# A nanobody against a helical DUF465 surface

A tryptophan stood out on this site, a broad aromatic ring among aliphatic and charged residues on the helices of a DUF465 domain-containing protein from Desulfovibrionales. The binder was a 124-residue nanobody, numbered sequentially along its chain rather than by an antibody scheme. Every structure and outcome here was computed, and none was confirmed by experiment.

Target sequence: MEQYELDLITKYGDQDPQIKELWEEHLSLERELERFANKPFLSPQEESQMKEIKKRKLAGKSKLQDLLEEYRKREA

Starting nanobody: QVQLQESGGGLVQAGGSLRLSCAASGRTFSRQSSGWFRQAPGKEREFVATVSGDGSSTVYADFVKGRFTLSRDNAKNMVYLQMNSLKPEDTAVYYCGADLFSSPSDKDDLYYYWGQGTQVTVSS

Modelled complex:
């Protein structure tokens, strides 16, 4: 996340529950991925779980960025 | 960009007092909840106290209530933790954290910005 995006989250996130939910999910998924990063080996099931978490994180980040872009345009 | 710097840690005898300071950089800090977490060796980081961005709402961990007081001064971008009646069990590295949002939380995984920590050691 870029600094201008973090600033938008702070500015609008208290009043927009969608921003808050997407940001909090982003942090939660980051934390789950850290657990896999600390392992020397992953089972096939764990690799599948890690890939699914990465997909969810990317999708949620894209949704959050689209929403923040709408707020950025309003400031122009 | 918010950056956090703790200070005020040190060695103190049981029953003593310390005041921890967290200096923040950045113009958004006054909109962001901030507070203190601590981590003793071999333990998970635990919640101590947090305050809302405007200072109107404060939450304390049960073990701290009555001994510690959290305050903030948004004109100076500072958060303070006054620690009284210190016990050896309070020995830990104390971390200042800040969320992106104004509402306080006792969950460390919601805090995005962190300082480097300051050591508090309470001897018997």
């Amino acid at each position: 996340m870029e600094q201008y995006e973090l600033d938008l989250i702070t500015k609008y996130g208290d009043q927009d529950p969608q921003i808050k939910e997407l940001w909090e999910e982003h942090l939660s998924l980051e934390r789950e991925l850290e657990r896999f990063a600390n392992k020397p080996f992953l089972s096939p099931q764990e690799e599948s779980q890690m890939k699914e978490i990465k997909k969810r994180k990317l999708a949620g980040k894209s949704k959050l960025q689209d929403l923040l872009e709408e707020y950025r345009k309003r400031e122009a | 960009q918010v950056q956090l710097q703790e200070s005020g840690g040190g060695l103190v005898q049981a029953g003593g007092s310390l005041r921890l300071s967290c200096a923040a950089s950045g113009r958004t800090f006054s909109r962001q909840s901030s507070g203190w977490f601590r981590q003793a060796p071999g333990k998970e980081r635990e919640f101590v106290a947090t305050v809302s961005g405007d200072g109107s709402s404060t939450v304390y961990a049960d073990f701290v209530k009555g001994r510690f007081t959290l305050s903030r001064d948004n004109a100076k971008n500072m958060v303070y933790l006054q620690m009284n009646s210190l016990k050896p069990e309070d020995t830990a590295v104390y971390y200042c954290g800040a969320d992106l949002f104004s509402s306080p939380s006792d969950k460390d995984d919601l805090y995005y910005y962190w300082g480097q920590g300051t050591q508090v050691t309470v001897s018997s």

At the start, the binder's CDR3 lay across target Trp23 and its neighbors, while CDR1 met target Thr10. Each variant was built on the best design so far, the incumbent, and compared with it.

## 1. Q32L and D109E

When Q32L and D109E were modeled, the complex was destabilized. In CDR1, Leu32 still touched target Thr10 but could not supply the hydrogen bond of Gln32. In CDR3, Asp109 had rested against target Arg31, whereas the longer Glu109 only grazed it and Leu27. The lost hydrogen bond was a plausible cost, though the substitutions were not separated.

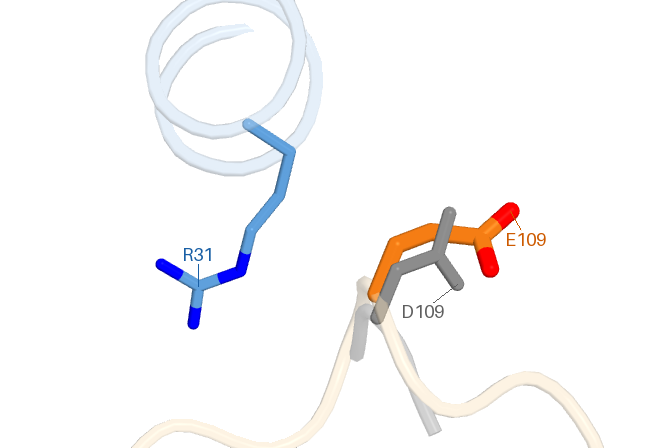
D109E beside target Arg31, with the old side chain gray, the new one orange and the target's residues blue. Throughout, dashed lines are the polar contacts of just the one model drawn; only those that persist from model to model count as bonds in the text.

## 2. S102Y and Y112I

The S102Y, Y112I variant was predicted to perform far worse than the incumbent and had no reliable pose. Binder Ser102 had hydrogen-bonded to target Asp14 through backbone and side chain, and Tyr112 had covered target Leu6, Trp23 and Leu27. Isoleucine was perhaps too small to span that hydrophobic patch.

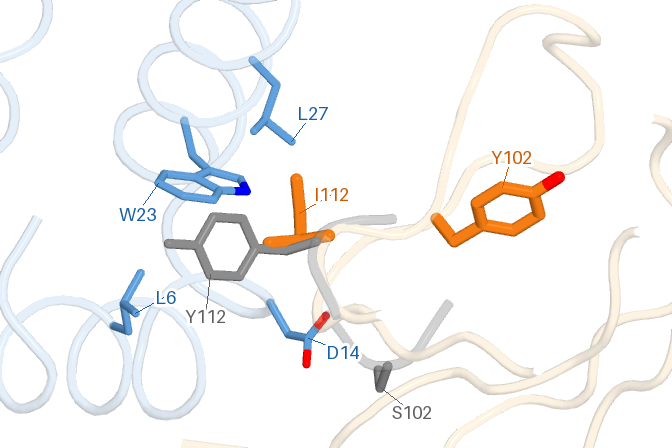
Y112I and S102Y laid onto the incumbent's pose, with target Leu6, Asp14, Trp23 and Leu27.

## 3. T28I and F101K

With T28I and F101K, estimated affinity fell far below the incumbent's, and the binder could not be placed with confidence. Its Thr28 had touched target Thr10, and Phe101 had lain against target Ile9, Gly13, Lys20 and Trp23. A positive charge on that largely nonpolar surface, next to another lysine, seemed the likelier problem.

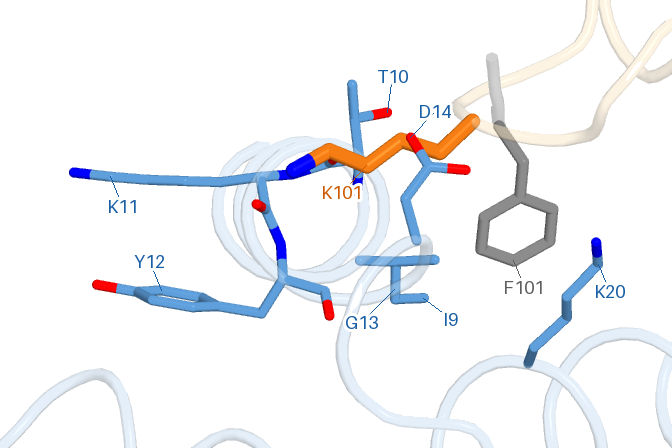
F101K laid onto the incumbent's pose, near target Ile9, Gly13 and Lys20.

## 4. L100F and F101H

Next came L100F with F101H, which greatly hurt predicted binding and left the pose unresolved. Binder Leu100 had packed against target Ile9 and Trp23, its backbone hydrogen-bonded to Thr10. A rigid ring may have crowded that spot, while histidine made the adjacent contact more polar.

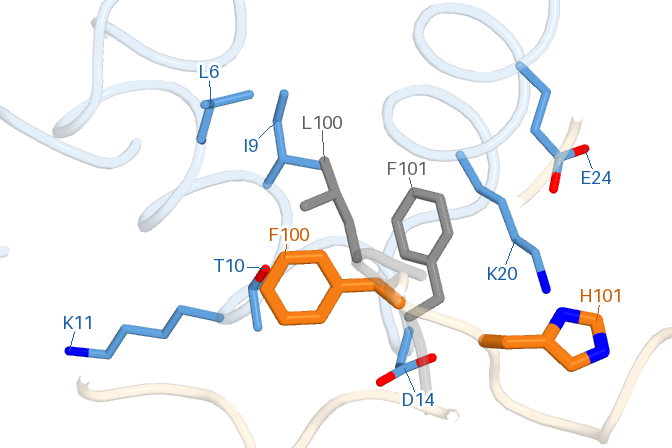
F101H and L100F laid onto the incumbent's pose, near target Leu6, Ile9, Thr10 and Lys20.

## 5. R31F and L110Y

Introducing R31F and L110Y was expected to weaken binding sharply, and no dependable complex emerged. Binder Arg31 had touched target Thr10, and Leu110 had touched target Glu24. Both gave way to aromatic rings, which may have fitted these polar margins poorly.

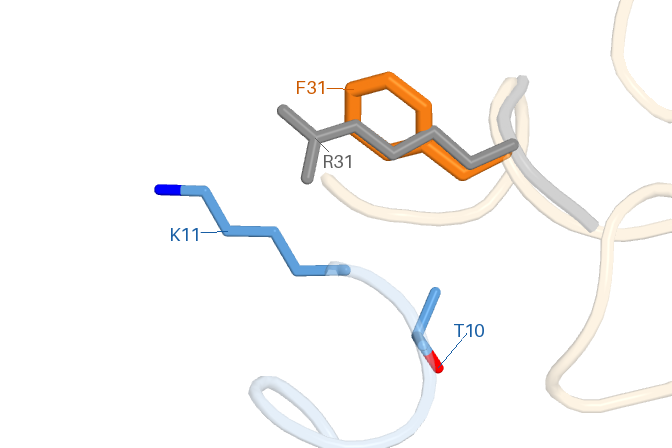
R31F beside target Thr10 and Lys11.

## 6. D109N and Y112D

When D109N and Y112D were modeled, the complex was severely destabilized and its arrangement became uncertain. Binder Asn109 removed a negative charge beside target Arg31. Asp112 put a short carboxylate where a ring had covered target Leu6, Trp23 and Leu27, probably the costlier change, since nonpolar groups cannot replace the water around a charge.

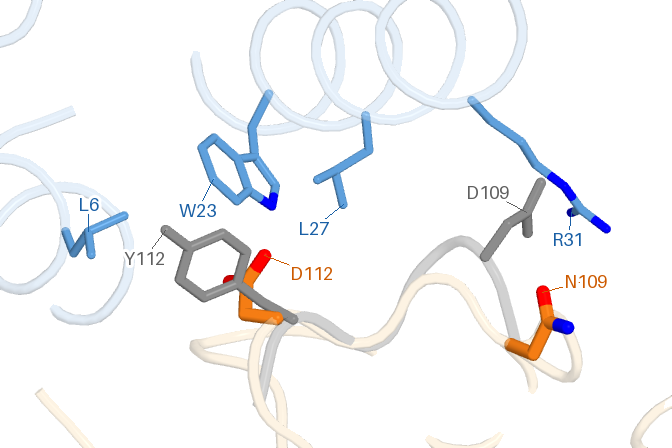
Y112D and D109N laid onto the incumbent's pose, with target Leu6, Trp23, Leu27 and Arg31.

## 7. L110F and Y112D

The L110F, Y112D variant fared far worse than the incumbent in the prediction, again without a credible pose. Phenylalanine replaced the binder leucine that had met target Glu24. Two large losses sharing Y112D strengthened the suspicion that the patch around target Trp23 needed nonpolar cover.

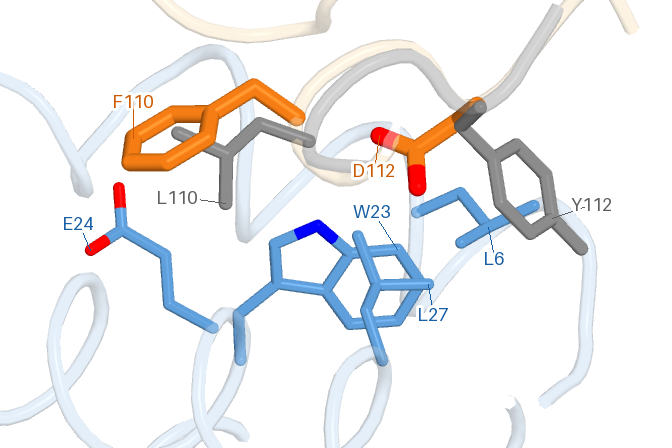
Y112D and L110F laid onto the incumbent's pose, with target Leu6, Trp23, Glu24 and Leu27.

## 8. L100I and Y113W

Affinity with L100I and Y113W was estimated to be lower than the incumbent's. Binder Ile100 kept target Ile9 and Trp23 and also touched Leu6 and Thr10, but the backbone hydrogen bond to Thr10 disappeared. Tyr113 had brushed target Gln3 and Leu6, whereas Trp113 made no lasting contact. Wider packing at position 100 was apparently not enough.

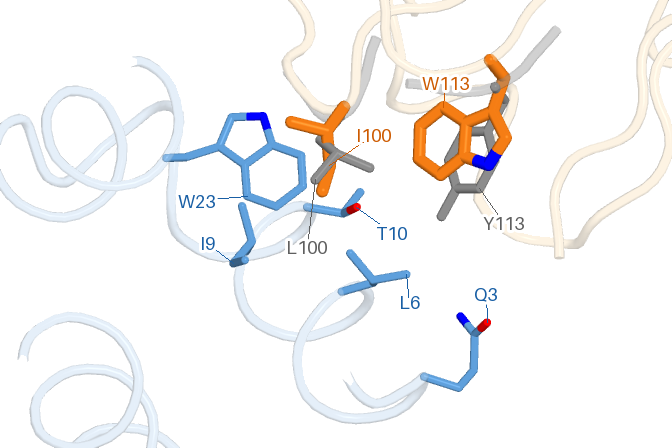
L100I and Y113W with target Gln3, Leu6, Ile9, Thr10 and Trp23.

## 9. Q32P and D109L

The pairing of Q32P and D109L did great harm to predicted binding and gave no trustworthy pose. Proline lacked the amide with which binder Gln32 had bonded to target Thr10, and it may have distorted CDR1. Leucine removed the acidic partner of target Arg31. Either could have contributed.

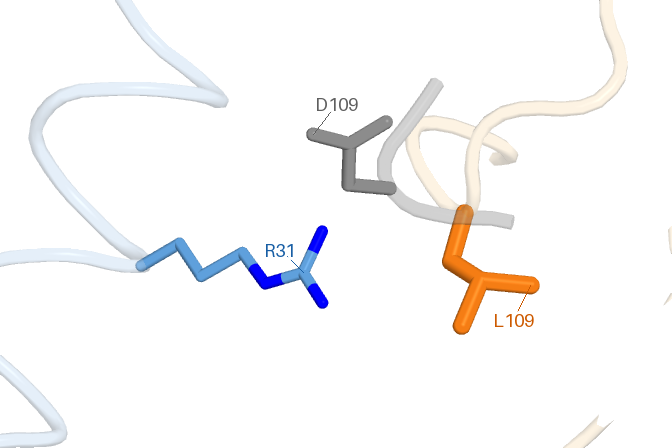
D109L laid onto the incumbent's pose, beside target Arg31.

## 10. L100Y and D109V

With L100Y and D109V introduced, binding was expected to weaken greatly, and the binder's position was uncertain. As with phenylalanine, a ring at binder position 100 may have been too bulky against target Ile9 and Trp23. Valine also left target Arg31 without its nearby carboxylate.

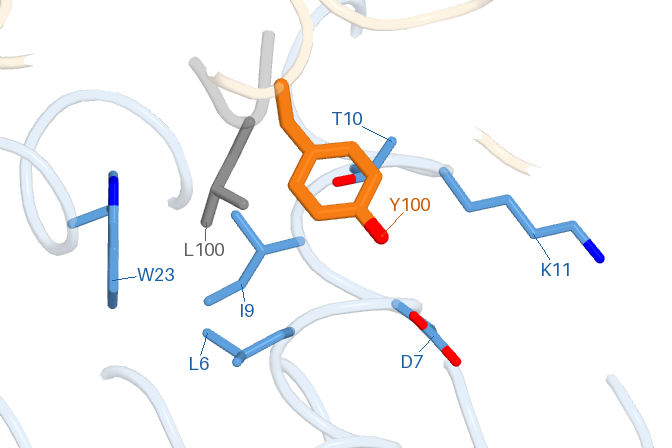
L100Y laid onto the incumbent's pose, near target Leu6, Ile9, Thr10 and Trp23.

## 11. F101L and D108E

When F101L and D108E were modeled, the complex was stabilized. Binder Leu101 kept target Ile9, Gly13 and Lys20, gave up Trp23 and reached Asp14. Position 108 made no steady contact before or after. Elsewhere, binder Leu100 gained target Leu6, and Asp109 formed a salt bridge with target Arg35. The smaller, still hydrophobic leucine may have let CDR3 settle better, although an indirect effect of Glu108 remained possible. Both substitutions were carried forward.

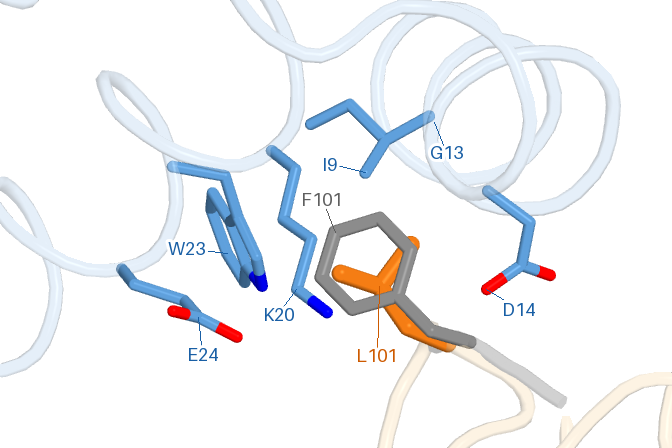
F101L with target Ile9, Gly13, Asp14, Lys20 and Trp23.

## 12. Q32S and Y112G

The Q32S, Y112G variant was predicted to perform far worse than the new incumbent, with no settled pose. Binder Ser32 was perhaps too short to reach target Thr10 as glutamine had. Glycine removed the entire side chain that had covered target Leu6 and Trp23, and probably loosened the loop.

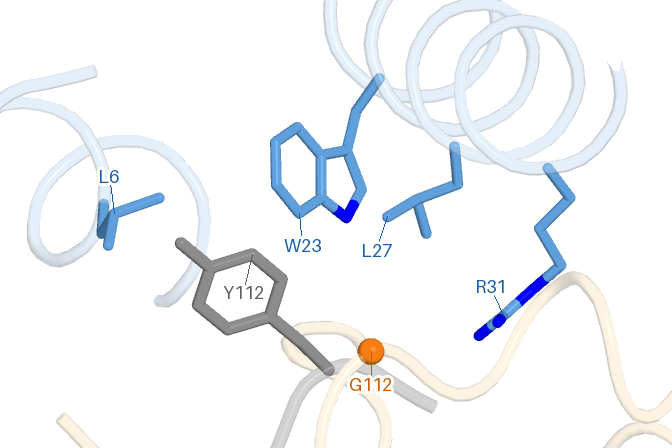
Y112G with target Leu6, Trp23, Leu27 and Arg31.

## 13. G53A and D99N

Estimated affinity with G53A and D99N was higher than the incumbent's. Neither binder position, 53 in CDR2 or 99 in CDR3, touched the target steadily before or after, so their contacts did not explain the gain. Alanine may have stiffened its loop, or removing a charge beside Leu100 may have helped CDR3. Both substitutions were carried forward.

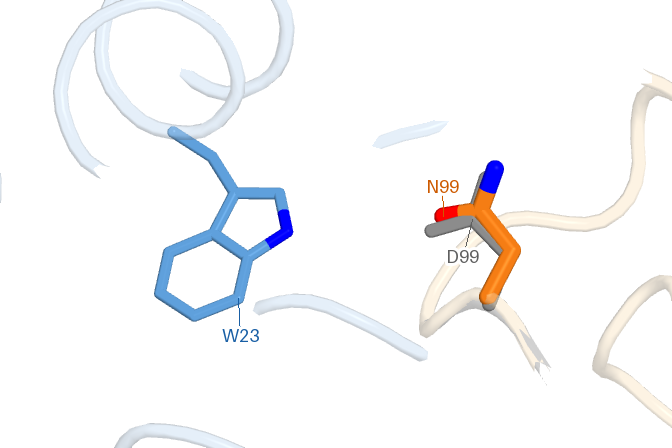
D99N with target Trp23.

## 14. L100I and S102Y

Combining L100I with S102Y hurt predicted binding. Binder Ile100 kept the backbone hydrogen bond to target Thr10 this time but lost Leu6. Tyr102 leaned on target Asp14 and retained the backbone bond, losing the one made by serine's side chain. New hydrogen bonds from binder Ser103 to Asp14, and from the Asp109 backbone to target Arg31, did not compensate. The surviving pose suggested that Y112I had mattered in variant 2, though the background differed.

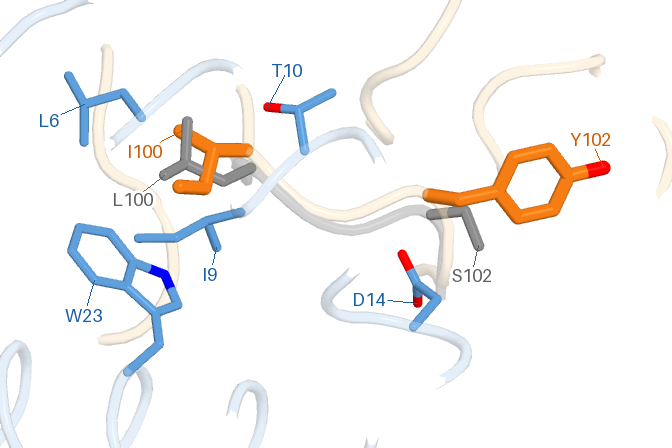
L100I and S102Y with target Leu6, Ile9, Thr10, Asp14 and Trp23.

## 15. L101A and Y112W

Introducing L101A and Y112W was expected to weaken binding drastically, and no reliable pose was found. Alanine could hardly span target Ile9, Gly13, Asp14 and Lys20 as binder Leu101 had. Tryptophan at least kept an aromatic ring for target Leu6, Trp23 and Leu27, making the truncation the likelier cause.

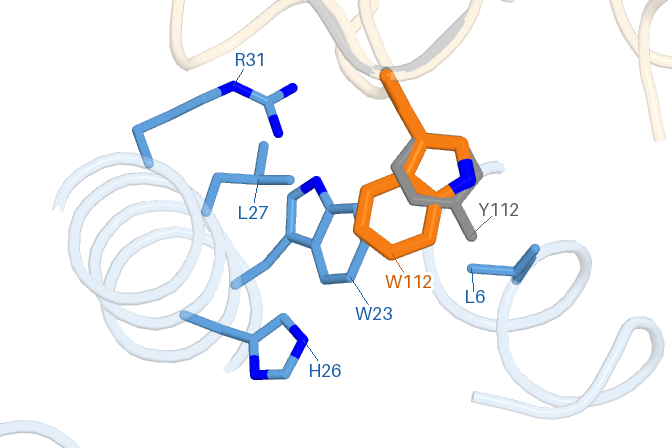
Y112W laid onto the incumbent's pose, near target Leu6, Trp23 and Leu27.

## 16. L101N and S103Q

When L101N and S103Q were modeled, the complex was strongly destabilized and lost its defined pose. Binder Ser103 had only brushed target Asp14. Asparagine resembled Leu101 in size but offered a polar amide to target Ile9 and Gly13, suggesting that this position needed hydrophobicity as well as volume.

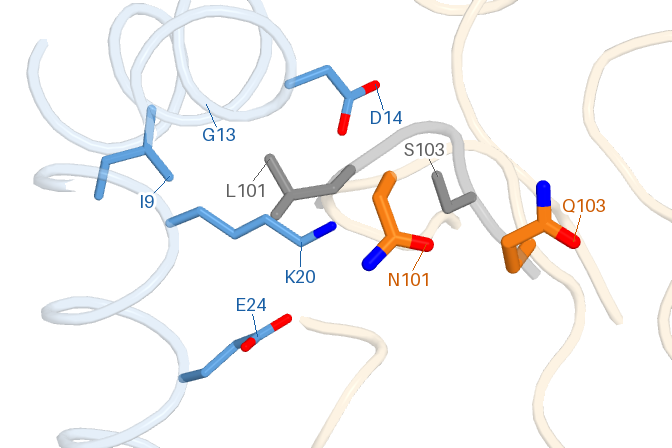
L101N and S103Q near target Ile9, Gly13, Asp14 and Lys20.

## 17. R31Y and S102E

The R31Y, S102E variant performed far worse than the incumbent in the prediction. Binder Arg31 had lain against target Thr10 and Lys11, while Tyr31 merely skimmed Thr10. Glu102 kept the backbone bond to target Asp14 but replaced serine's side-chain bond with a nearby like charge, which was probably repulsive. Binder Tyr111 also lost its backbone hydrogen bond to target Arg31.

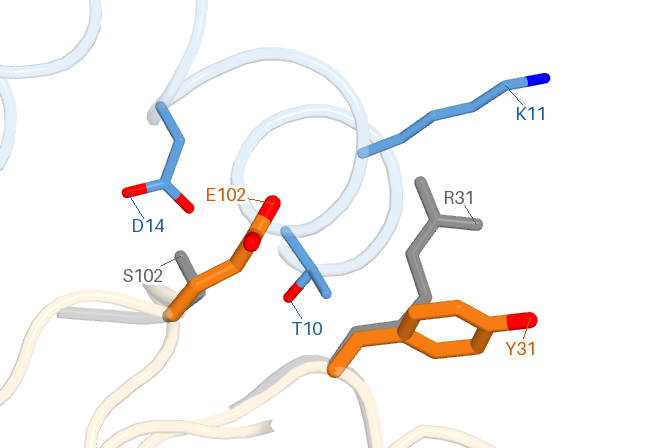
S102E and R31Y with target Thr10, Lys11 and Asp14.

## 18. D109E and Y112W

Affinity with D109E and Y112W was estimated to be close to the incumbent's, which was retained. Binder Trp112 covered target Leu6, Trp23 and Leu27 as tyrosine had, further implicating L101A in variant 15. Glu109 added a salt bridge to target Arg31, but binder Tyr111 lost its backbone bond to the same residue, so gain and loss may have canceled.

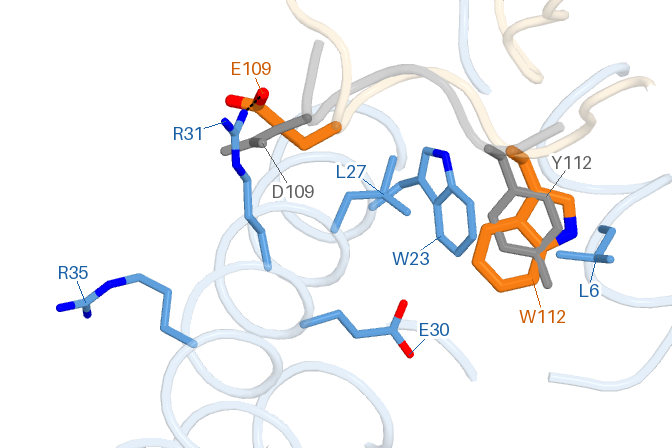
Y112W and D109E near target Leu6, Trp23, Leu27, Arg31 and Arg35.

## 19. R31P and S103G

Together, R31P and S103G hurt predicted binding. Binder Pro31 kept target Thr10 but lost Lys11, and neighboring Gln32 lost its hydrogen bond to Thr10. Gly103 barely reached target Asp14, like the serine before it. The contacts pointed to a disturbed CDR1, although the proline was not tested alone.

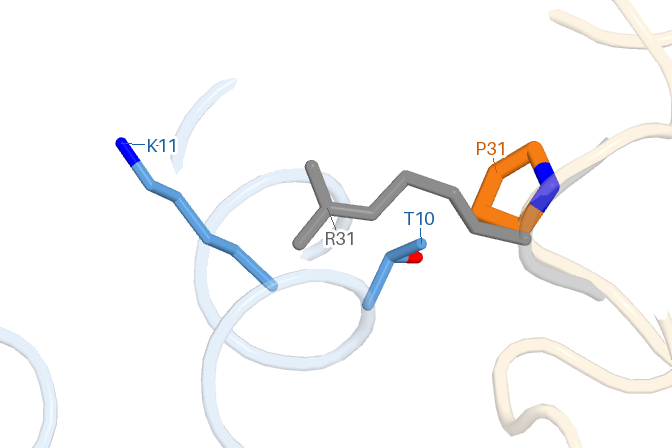
R31P beside target Thr10 and Lys11.

## What the predictions favored

The best design was variant 13, carrying G53A, D99N, F101L and D108E. It was predicted to bind far better than the starting nanobody, with moderate confidence in its interface.

Final sequence: QVQLQESGGGLVQAGGSLRLSCAASGRTFSRQSSGWFRQAPGKEREFVATVSADGSSTVYADFVKGRFTLSRDNAKNMVYLQMNSLKPEDTAVYYCGANLLSSPSDKEDLYYYWGQGTQVTVSS

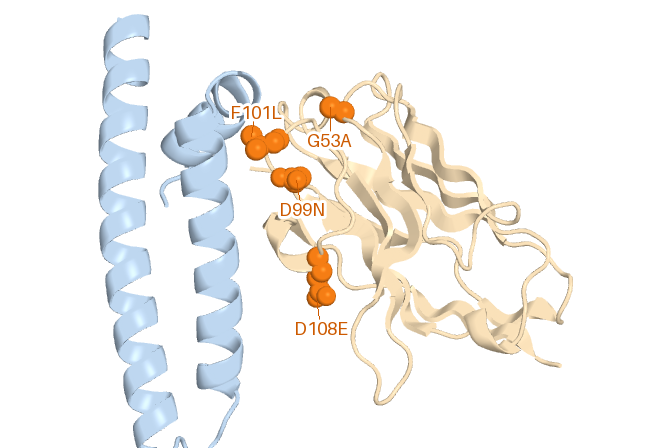
The final complex, with the target pale blue, the binder pale orange and the side chains that differ from the start as orange spheres.

Because substitutions came in pairs, each preference was an inference. The predictions favored a hydrophobic center built from CDR3: leucine at 100 against target Leu6, Ile9 and Trp23, leucine at 101 over target Ile9, Gly13 and Lys20, and a large aromatic at 112 across target Leu6, Trp23 and Leu27. Tyrosine served there, and tryptophan appeared tolerable.

Around that center they favored the binder's Arg31 along target Thr10 and Lys11, Gln32 hydrogen-bonded to Thr10, and a small hydroxyl at 102 for target Asp14. They also favored Leu110 against target Glu24, and an acidic residue at 109 and the Tyr111 backbone beside target Arg31. Both gains included substitutions without steady target contact, so supporting loop positions also deserved attention.

The predictions disfavored variants with rings at binder positions 31, 100 or 110, isoleucine at 100, polar or tiny side chains at 101, small or charged ones at 112, proline in CDR1, or a negative charge facing target Asp14.